# A nanobody against a DUF4351 domain-containing protein

The target was a DUF4351 domain-containing protein from Planktothrix agardhii, and the sequence used may represent a single domain of it. The site lay toward its C-terminal end, on a mostly helical surface with adjoining loops, where acidic and polar side chains mix with alanines and aromatic rings.

Target sequence: MTQGRAEGRAEGRAEGRAEGRAEGIEIGQINLIKRQLKRQLGELNQSIEDSLSQLSSEQLSALAEAIFDFSSVGDLSSWLETNCPS

Starting nanobody (VHH): QVQLAESGGGLVQPGGSLRLSCSASGGIDRFTSMGWYRQAPGKQRELVASIFLGLTSLTNYADSVKGRFTISRDNVEKRVYLEMNNLKPEDTAVYYCNAYRRGVNYWGQGTQVTVSS

Predicted structure:
């Protein structure tokens, strides 16, 4: 009984650290992609910024591949509607 | 001059299956994404499924078709497919192949899918 409680508490702390690290990595990826998009396309409106913050890891990876094809914010918006519908 | 060609539509009973195919003149490699849209009479065209054609594996499905439809690509035949299983009368529509590159959407002529007893 004491062992089971200690293992449960240790697992909870390990899961908390793993979740925090993963969350931090995703936030970093989003911020880098936003900086690249702003440099390439100019200012992004809040609606687009909010959409970017909701993307999954796979969606962010696909966006990073596609970014070289964008010439305007309209290209970004169209791409998001096709590949990242919500 | 891009031309998309759909095939595989037809009449099927409820619960049946169809496989749609789409090809593009000059191949599909130039596009970043492809997909399927459908439009029933009197309704707006809606996205059914999409597939990102880059290295990352990314597909999307309308909620109404999840678990029943599968989009895929064949790099040898240069085609995109839509496998449609457990078809329902509400899936009846004209299905359009779509391709996307640099803000431009390309469309096929459409293929009719009819699900009826």
């Amino acid at each position: 009984m004491t062992q089971g409680r200690a293992e449960g508490r240790a697992e909870g702390r390990a899961e908390g650290r793993a979740e925090g690290r993963a969350e931090g990595i995703e936030i970093g990826q989003i911020n880098l992609i936003k900086r690249q998009l702003k440099r390439q396309l100019g200012e992004l409106n809040q609606s687009i910024e909010d959409s970017l913050s909701q993307l999954s890891s796979e969606q962010l990876s696909a966006l990073a591949e596609a970014i070289f094809d964008f010439s305007s914010v309209g290209d970004l918006s169209s791409w998001l509607e096709t590949n990242c519908p919500s | 001059q891009v031309q998309l060609a759909e095939s595989g539509g037809g009449l099927v009973q409820p619960g049946g299956s169809l496989r749609l195919s789409c090809s593009a003149s000059g191949g599909i490699d130039r596009f970043t994404s492809m997909g399927w849209y459908r439009q029933a009479p009197g309704k707006q065209r809606e996205l059914v499924a999409s597939i990102f054609l880059g290295l990352t594996s990314l597909t999307n499905y309308a909620d109404s078709v999840k678990g029943r439809f599968t989009i895929s690509r064949d790099n040898v035949e240069k085609r995109v497919y839509l496998e449609m299983n457990n078809l329902k009368p509400e899936d009846t529509a004209v299905y359009y192949c779509n391709a996307y590159r640099r803000g431009v959407n390309y469309w096929g002529q459409g293929t009719q899918v009819t699900v009826s007893s």

All structures and all effects of sequence changes came from computational prediction, not measurement. Residues are numbered sequentially along each chain, not by an antibody scheme. Changes were always in the nanobody, and each variant was compared with the reference, meaning the best design up to that point. The first reference was the starting nanobody, which could not be placed reliably on the target.

## Across the CDR loops

Changing Val104 to Ser in CDR3 left predicted binding about the same. Neither version had a dependable position on the target, so no contacts could be compared. The starting nanobody remained the reference.

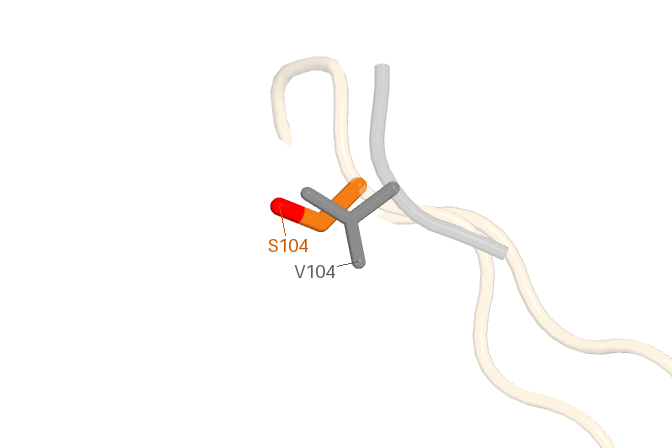
Val104 to Ser, with no target residue near enough to draw; close-ups show the old side chain in gray, the new one in orange and target residues in blue. The close-ups each come from a single predicted structure, whose polar contacts are dashed; the text goes by what most predictions agree on, which may be fewer bonds.

Phe52 to Asn, in CDR2, was computed to be unfavorable. A large aromatic ring gave way to a small polar amide, but with both complexes uncertain, the loss could not be traced to a particular contact.

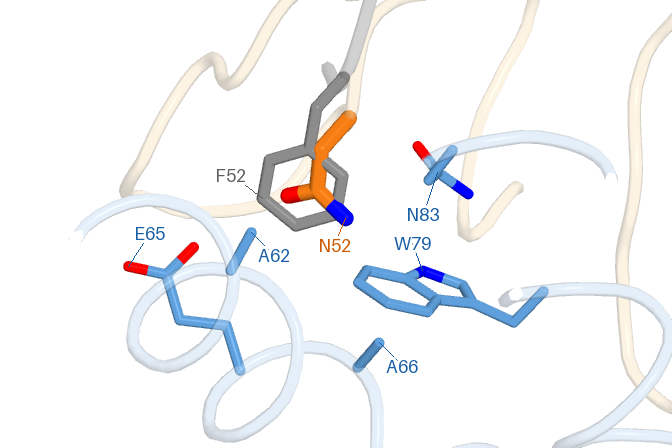
Phe52 to Asn, with target Ala62, Glu65, Ala66, Trp79 and Asn83.

Ser33 to Asn in CDR1, together with Leu55 to Lys in CDR2, gave a far better predicted binder. The nanobody now took up a defined position. Asn33 lay against target Thr82 and hydrogen-bonded to target Asn83, while the backbone of Lys55 hydrogen-bonded to target Glu65. Asparagine reaches farther than serine, and lysine may suit the acidic surroundings better than leucine, although no salt bridge appeared. Neither change could be credited alone, and both entered the new reference.

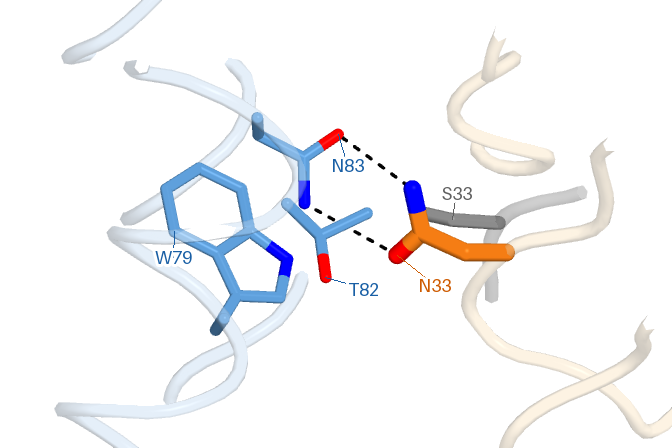
Ser33 to Asn, with target Trp79, Thr82 and Asn83.

The change of Tyr100 to Trp in CDR3 was computed to be favorable. The tyrosine had rested on target Ser78, whereas the tryptophan met target Phe70, Asp75 and Trp79. Its larger ring system probably fitted this partly aromatic patch more fully. Nearby, the nanobody's Asn33 gave up its contact with target Thr82 and gained a hydrogen bond to target Trp79. This variant became the reference.

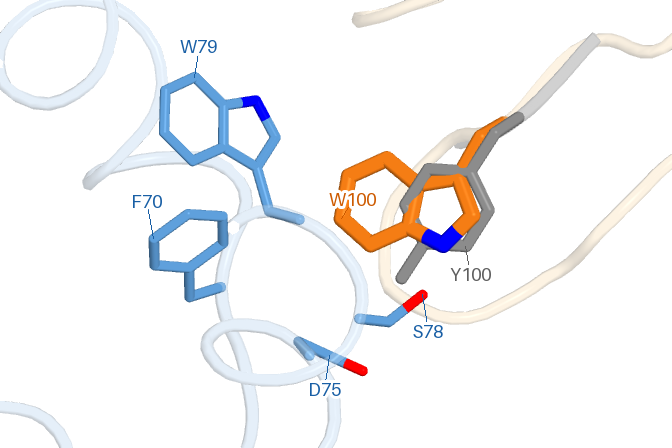
Tyr100 to Trp, with target Phe70, Asp75, Ser78 and Trp79.

## CDR2 and its neighbors on the helical face

Phe52 to Ile with Leu58 to Ile, both in CDR2, made a far poorer predicted binder. In the reference, Phe52 sat against target Ala62, Glu65, Ala66 and Trp79, and Leu58 against target Gln59 and Asn83. The variant had no reliable placement. Both positions stayed hydrophobic, which suggested that shape mattered at one or both.

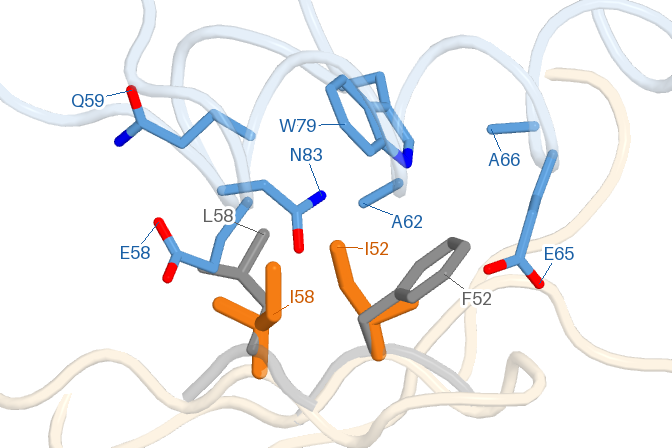
Phe52 to Ile and Leu58 to Ile, overlaid on the reference pose, with target Glu58, Gln59, Ala62, Glu65, Ala66, Trp79 and Asn83.

Combining Thr56 to Met in CDR2 with Arg102 to Lys in CDR3 was computed to be strongly unfavorable. Met56 kept the threonine's contacts with target Glu58, Ser61 and Ala62 and its backbone hydrogen bond to target Glu65, but lost the side-chain hydrogen bond to that glutamate. Lys102 touched target Asp69 as the arginine had, and the nanobody's Lys55 came to rest against target Glu65. The missing hydroxyl was a plausible cause, though this pair did not isolate it.

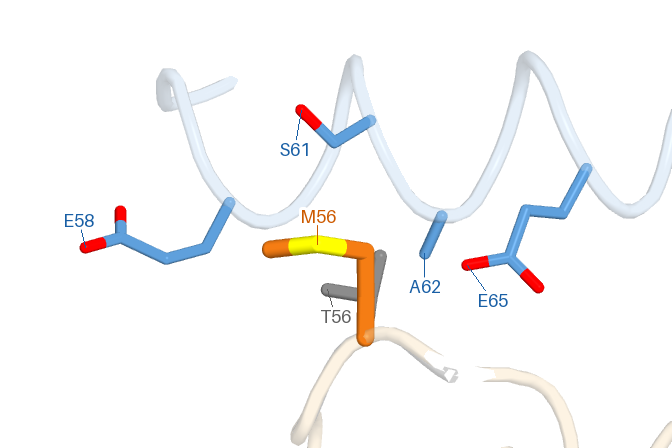
Thr56 to Met, with target Glu58, Ser61, Ala62 and Glu65.

The variant carrying Phe52 to Gly and Leu58 to Asp was a much poorer predicted binder. Its position on the target became uncertain. Glycine removed the ring that had covered target Ala62 and Ala66, while aspartate put a negative charge near an already acidic helix. Either could have been costly.

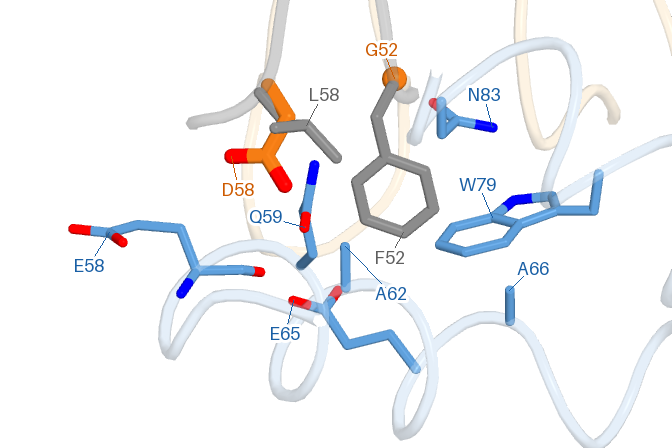
Phe52 to Gly and Leu58 to Asp, overlaid on the reference pose, with target Glu58, Gln59, Ala62, Glu65, Ala66, Trp79 and Asn83.

Replacing Gly54 with His in CDR2 was computed to be unfavorable. The glycine had only grazed target Glu65, whereas the histidine lay against it and hydrogen-bonded to target Asp69. These added contacts did not explain the result. The loop may have needed a backbone shape that glycine adopts more easily.

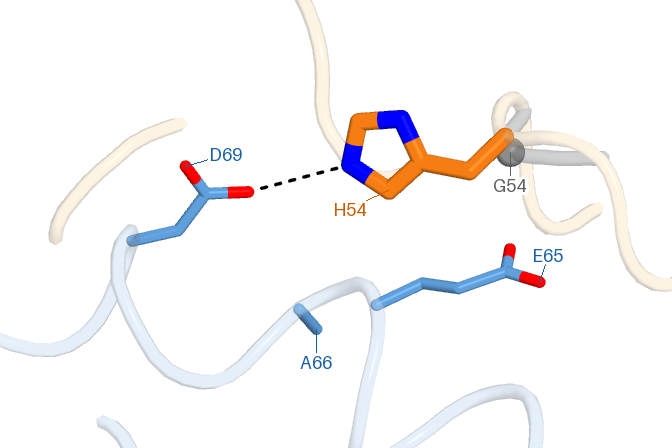
Gly54 to His, with target Glu65, Ala66 and Asp69.

Thr56 to Asn plus Trp100 to Arg yielded a far poorer predicted binder. No dependable complex remained. The pair altered both the hydroxyl bonded to target Glu65 and the ring lying against target Phe70, Asp75 and Trp79. Asparagine can hydrogen-bond and arginine can pair with aspartate, but neither reproduces the shape it replaced.

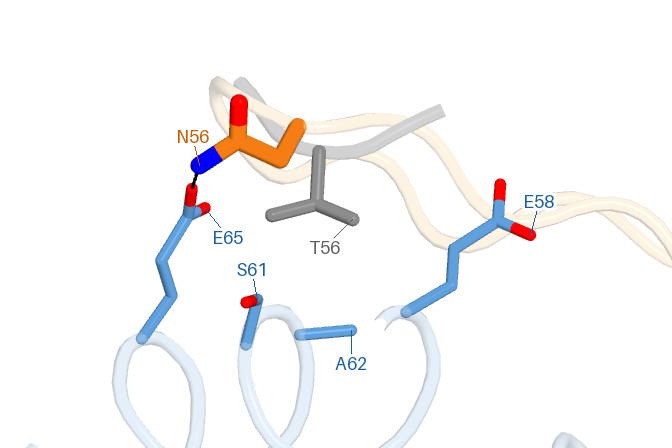
Thr56 to Asn, with target Glu58, Ser61, Ala62 and Glu65.

Changing Asn33 to Ile and Thr56 to His together was computed to be highly unfavorable. The model could no longer settle the nanobody on the site. An isoleucine side chain cannot make the hydrogen bonds that Asn33 had made to target Trp79 and Asn83, and histidine may have been too bulky for the threonine's place beside target Glu65.

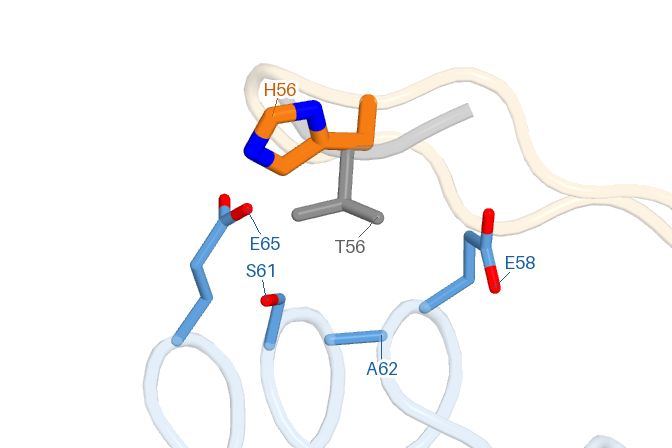
Thr56 to His, overlaid on the reference pose, with target Glu58, Ser61, Ala62 and Glu65.

With Phe52 to Leu and Arg102 to Lys, the nanobody was a much poorer predicted binder. Its placement was unreliable. Leucine kept the hydrophobic character next to target Trp79, and lysine kept the positive charge next to target Asp69, so preserving the broad chemical class at both positions was not enough.

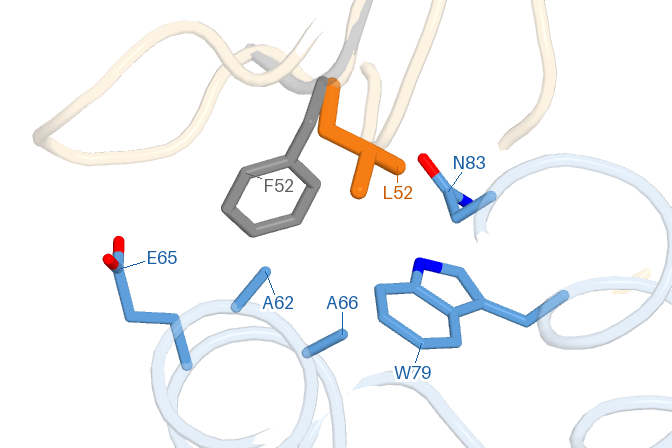
Phe52 to Leu, overlaid on the reference pose, with target Ala62, Glu65, Ala66, Trp79 and Asn83.

Thr32 to Arg in CDR1, paired with Leu58 to Ser, was computed to be very unfavorable. Thr32 had hydrogen-bonded to target Asp69, and the variant lacked a clear binding position. Arginine offered a complementary charge but may have been too long, while serine removed much of the surface that had met target Gln59 and Asn83.

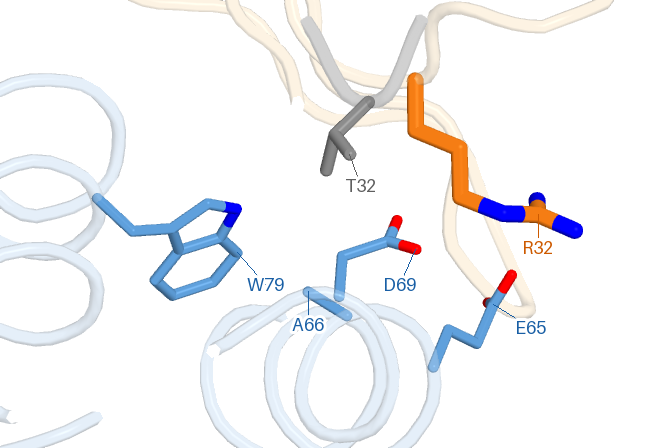
Thr32 to Arg, overlaid on the reference pose, with target Glu65, Ala66, Asp69 and Trp79.

A variant with Ser50 to Tyr and Phe52 to Met, both in CDR2, was a far poorer predicted binder. It could not be positioned with confidence. Ser50 had hydrogen-bonded to the backbone of target Thr82, where a tyrosine might crowd the surface, and flexible methionine lacked the flat face of Phe52. Their separate effects were unknown.

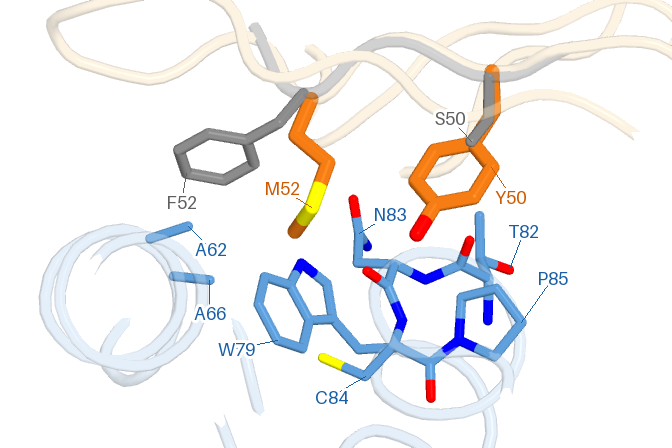
Ser50 to Tyr and Phe52 to Met, overlaid on the reference pose, with target Ala62, Ala66, Trp79, Thr82, Asn83 and Pro85.

## Within CDR2

Thr56 to Met on its own was computed to be strongly unfavorable. As before, methionine retained the contacts with target Glu58, Ser61 and Ala62 and the backbone bond to target Glu65, while the side-chain hydrogen bond disappeared. This change was therefore enough for a large predicted loss without Arg102 to Lys. A compact hydroxyl donor appeared to suit the target's carboxylate better than a long nonpolar chain.

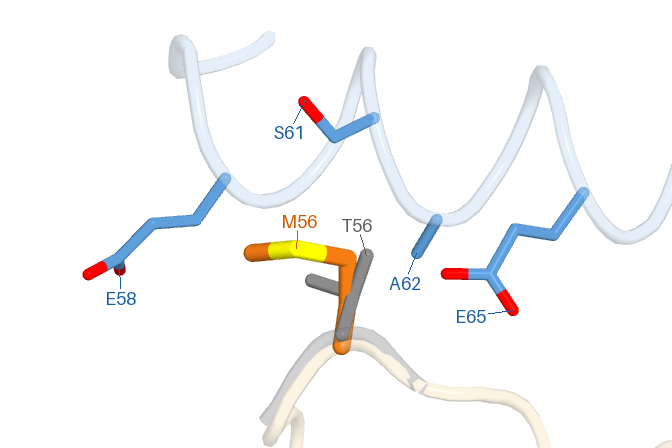
Thr56 to Met, with target Glu58, Ser61, Ala62 and Glu65.

Phe52 to Leu alone produced a much poorer predicted binder. The defined arrangement on the target was lost, this time with Arg102 intact. Small alanine side chains leave room on a helix for a broad ring, and phenylalanine probably spanned target Ala62, Ala66 and Trp79 in a way leucine could not. That reading also fitted the variants carrying Asn, Ile, Gly or Met here.

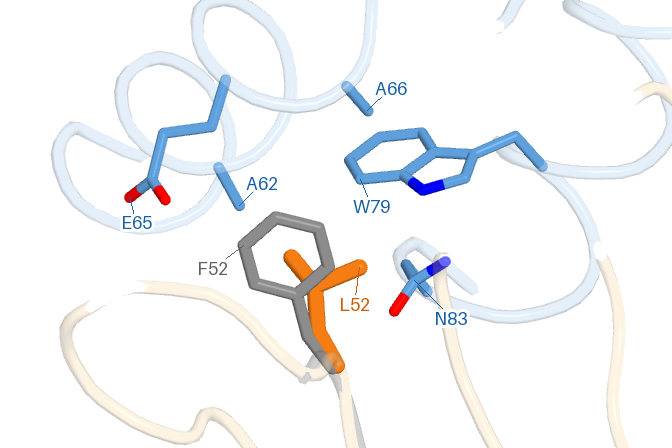
Phe52 to Leu, overlaid on the reference pose, with target Ala62, Glu65, Ala66, Trp79 and Asn83.

Ser50 to Gly combined with Gly54 to Gln was computed to be highly unfavorable. The complex became uncertain. One change removed the hydroxyl facing the backbone of target Thr82, and the other added a side chain beside target Glu65. The result was consistent with a preference for glycine at nanobody position 54, but did not separate the two.

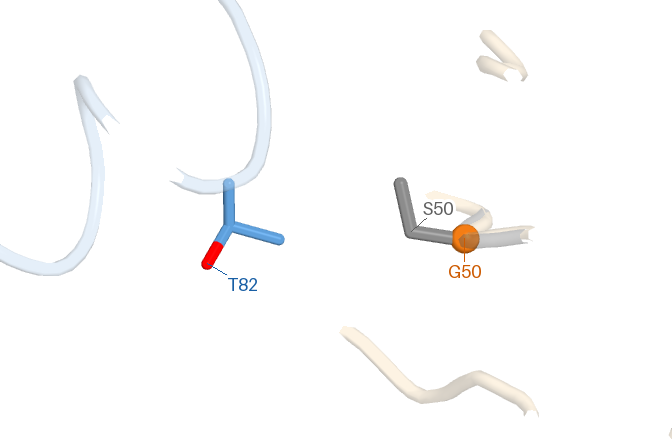
Ser50 to Gly, overlaid on the reference pose, with target Thr82.

## CDR3 and the surrounding loops

Asn33 to Val, with Trp100 changed back to Tyr, resulted in a far poorer predicted binder. No trustworthy placement was found. Tyr100 had supported a defined complex earlier, when Asn33 was present, so suspicion fell on valine, whose side chain cannot hydrogen-bond to target Trp79 or Asn83. The return to tyrosine probably added to the loss.

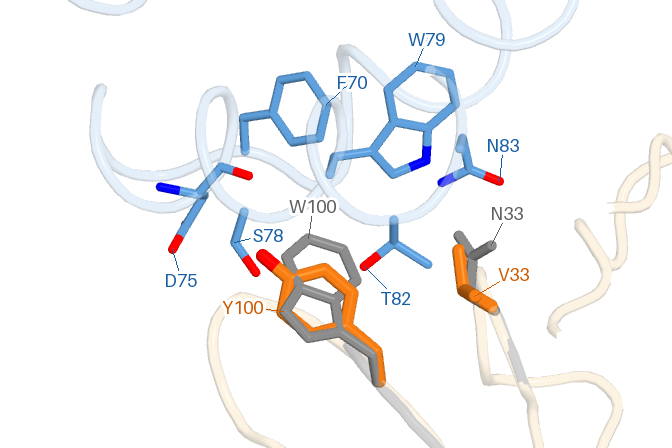
Asn33 to Val and Trp100 to Tyr, overlaid on the reference pose, with target Phe70, Asp75, Ser78, Trp79, Thr82 and Asn83.

Changing Gly103 to Tyr in CDR3 was computed to be strongly unfavorable. The backbone hydrogen bond to target Asp75 survived, and the tyrosine both touched target Gly74 and hydrogen-bonded to its backbone. Elsewhere, the nanobody's Asn33, Leu58 and Trp100 gained contacts with target Thr82, Ala62 and Ser78, respectively. However, Thr32 lost its hydrogen bond to target Asp69, Asn33 lost its bond to target Trp79, and Thr56 left target Glu58. The bulky ring seemed to shift the nanobody at the expense of established interactions.

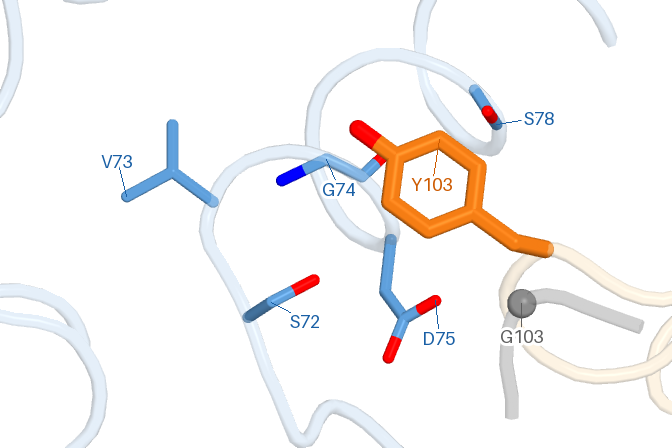
Gly103 to Tyr, with target Ser72, Val73, Gly74, Asp75 and Ser78.

Leu53 to Met in CDR2, together with Val104 to Ser in CDR3, gave a better predicted binder. Neither position touched the target consistently before or after, so the contacts offered no explanation. An indirect effect on loop shape was possible. Val104 to Ser had made little difference earlier, but in a nanobody with no defined placement, so the credit could not be assigned to Met53. Both changes were carried forward.

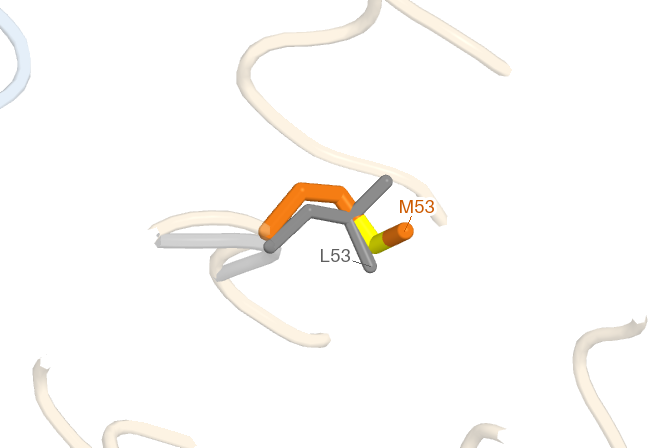
Leu53 to Met, with no target residue near enough to draw.

## The resulting interface

The best design overall carried Ser33 to Asn, Leu53 to Met, Leu55 to Lys, Tyr100 to Trp and Val104 to Ser. It was a far better predicted binder than the starting nanobody, and its interface was modelled with moderate confidence.

Final nanobody: QVQLAESGGGLVQPGGSLRLSCSASGGIDRFTNMGWYRQAPGKQRELVASIFMGKTSLTNYADSVKGRFTISRDNVEKRVYLEMNNLKPEDTAVYYCNAWRRGSNYWGQGTQVTVSS

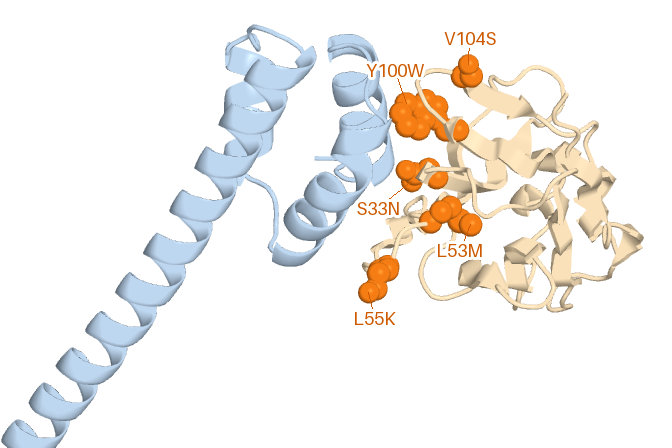
The whole final complex, with the target in pale blue, the nanobody in pale orange and side chains that differ from the start as orange spheres.

## What the predictions favor at this site

The clearest preferences came from single changes. The predictions favored phenylalanine at nanobody position 52, over target Ala62, Glu65, Ala66 and Trp79, and threonine at 56, with both side chain and backbone hydrogen-bonded to target Glu65. They preferred tryptophan to tyrosine at 100, where the final design met target Phe70 and Asp75, and glycine at 54 and 103.

Other positions were supported only by paired changes or modelled contacts. Short polar side chains suited CDR1, with Thr32 bonded to target Asp69 and Asn33 to target Trp79 and Asn83. Lys55 contributed a backbone bond to target Glu65, Leu58 covered target Gln59 and Asn83, and Arg102 lay against target Asp69. Framework Asn60 touched target Asn83 and Pro85 and bonded to the backbone of the former.

The predictions argued against nonaromatic substitutes for the nanobody's Phe52, removal of the Thr56 hydroxyl and, less directly, hydrophobic replacements for Asn33. They also disfavored bulk at the two loop glycines, even when it brought new contacts with the target.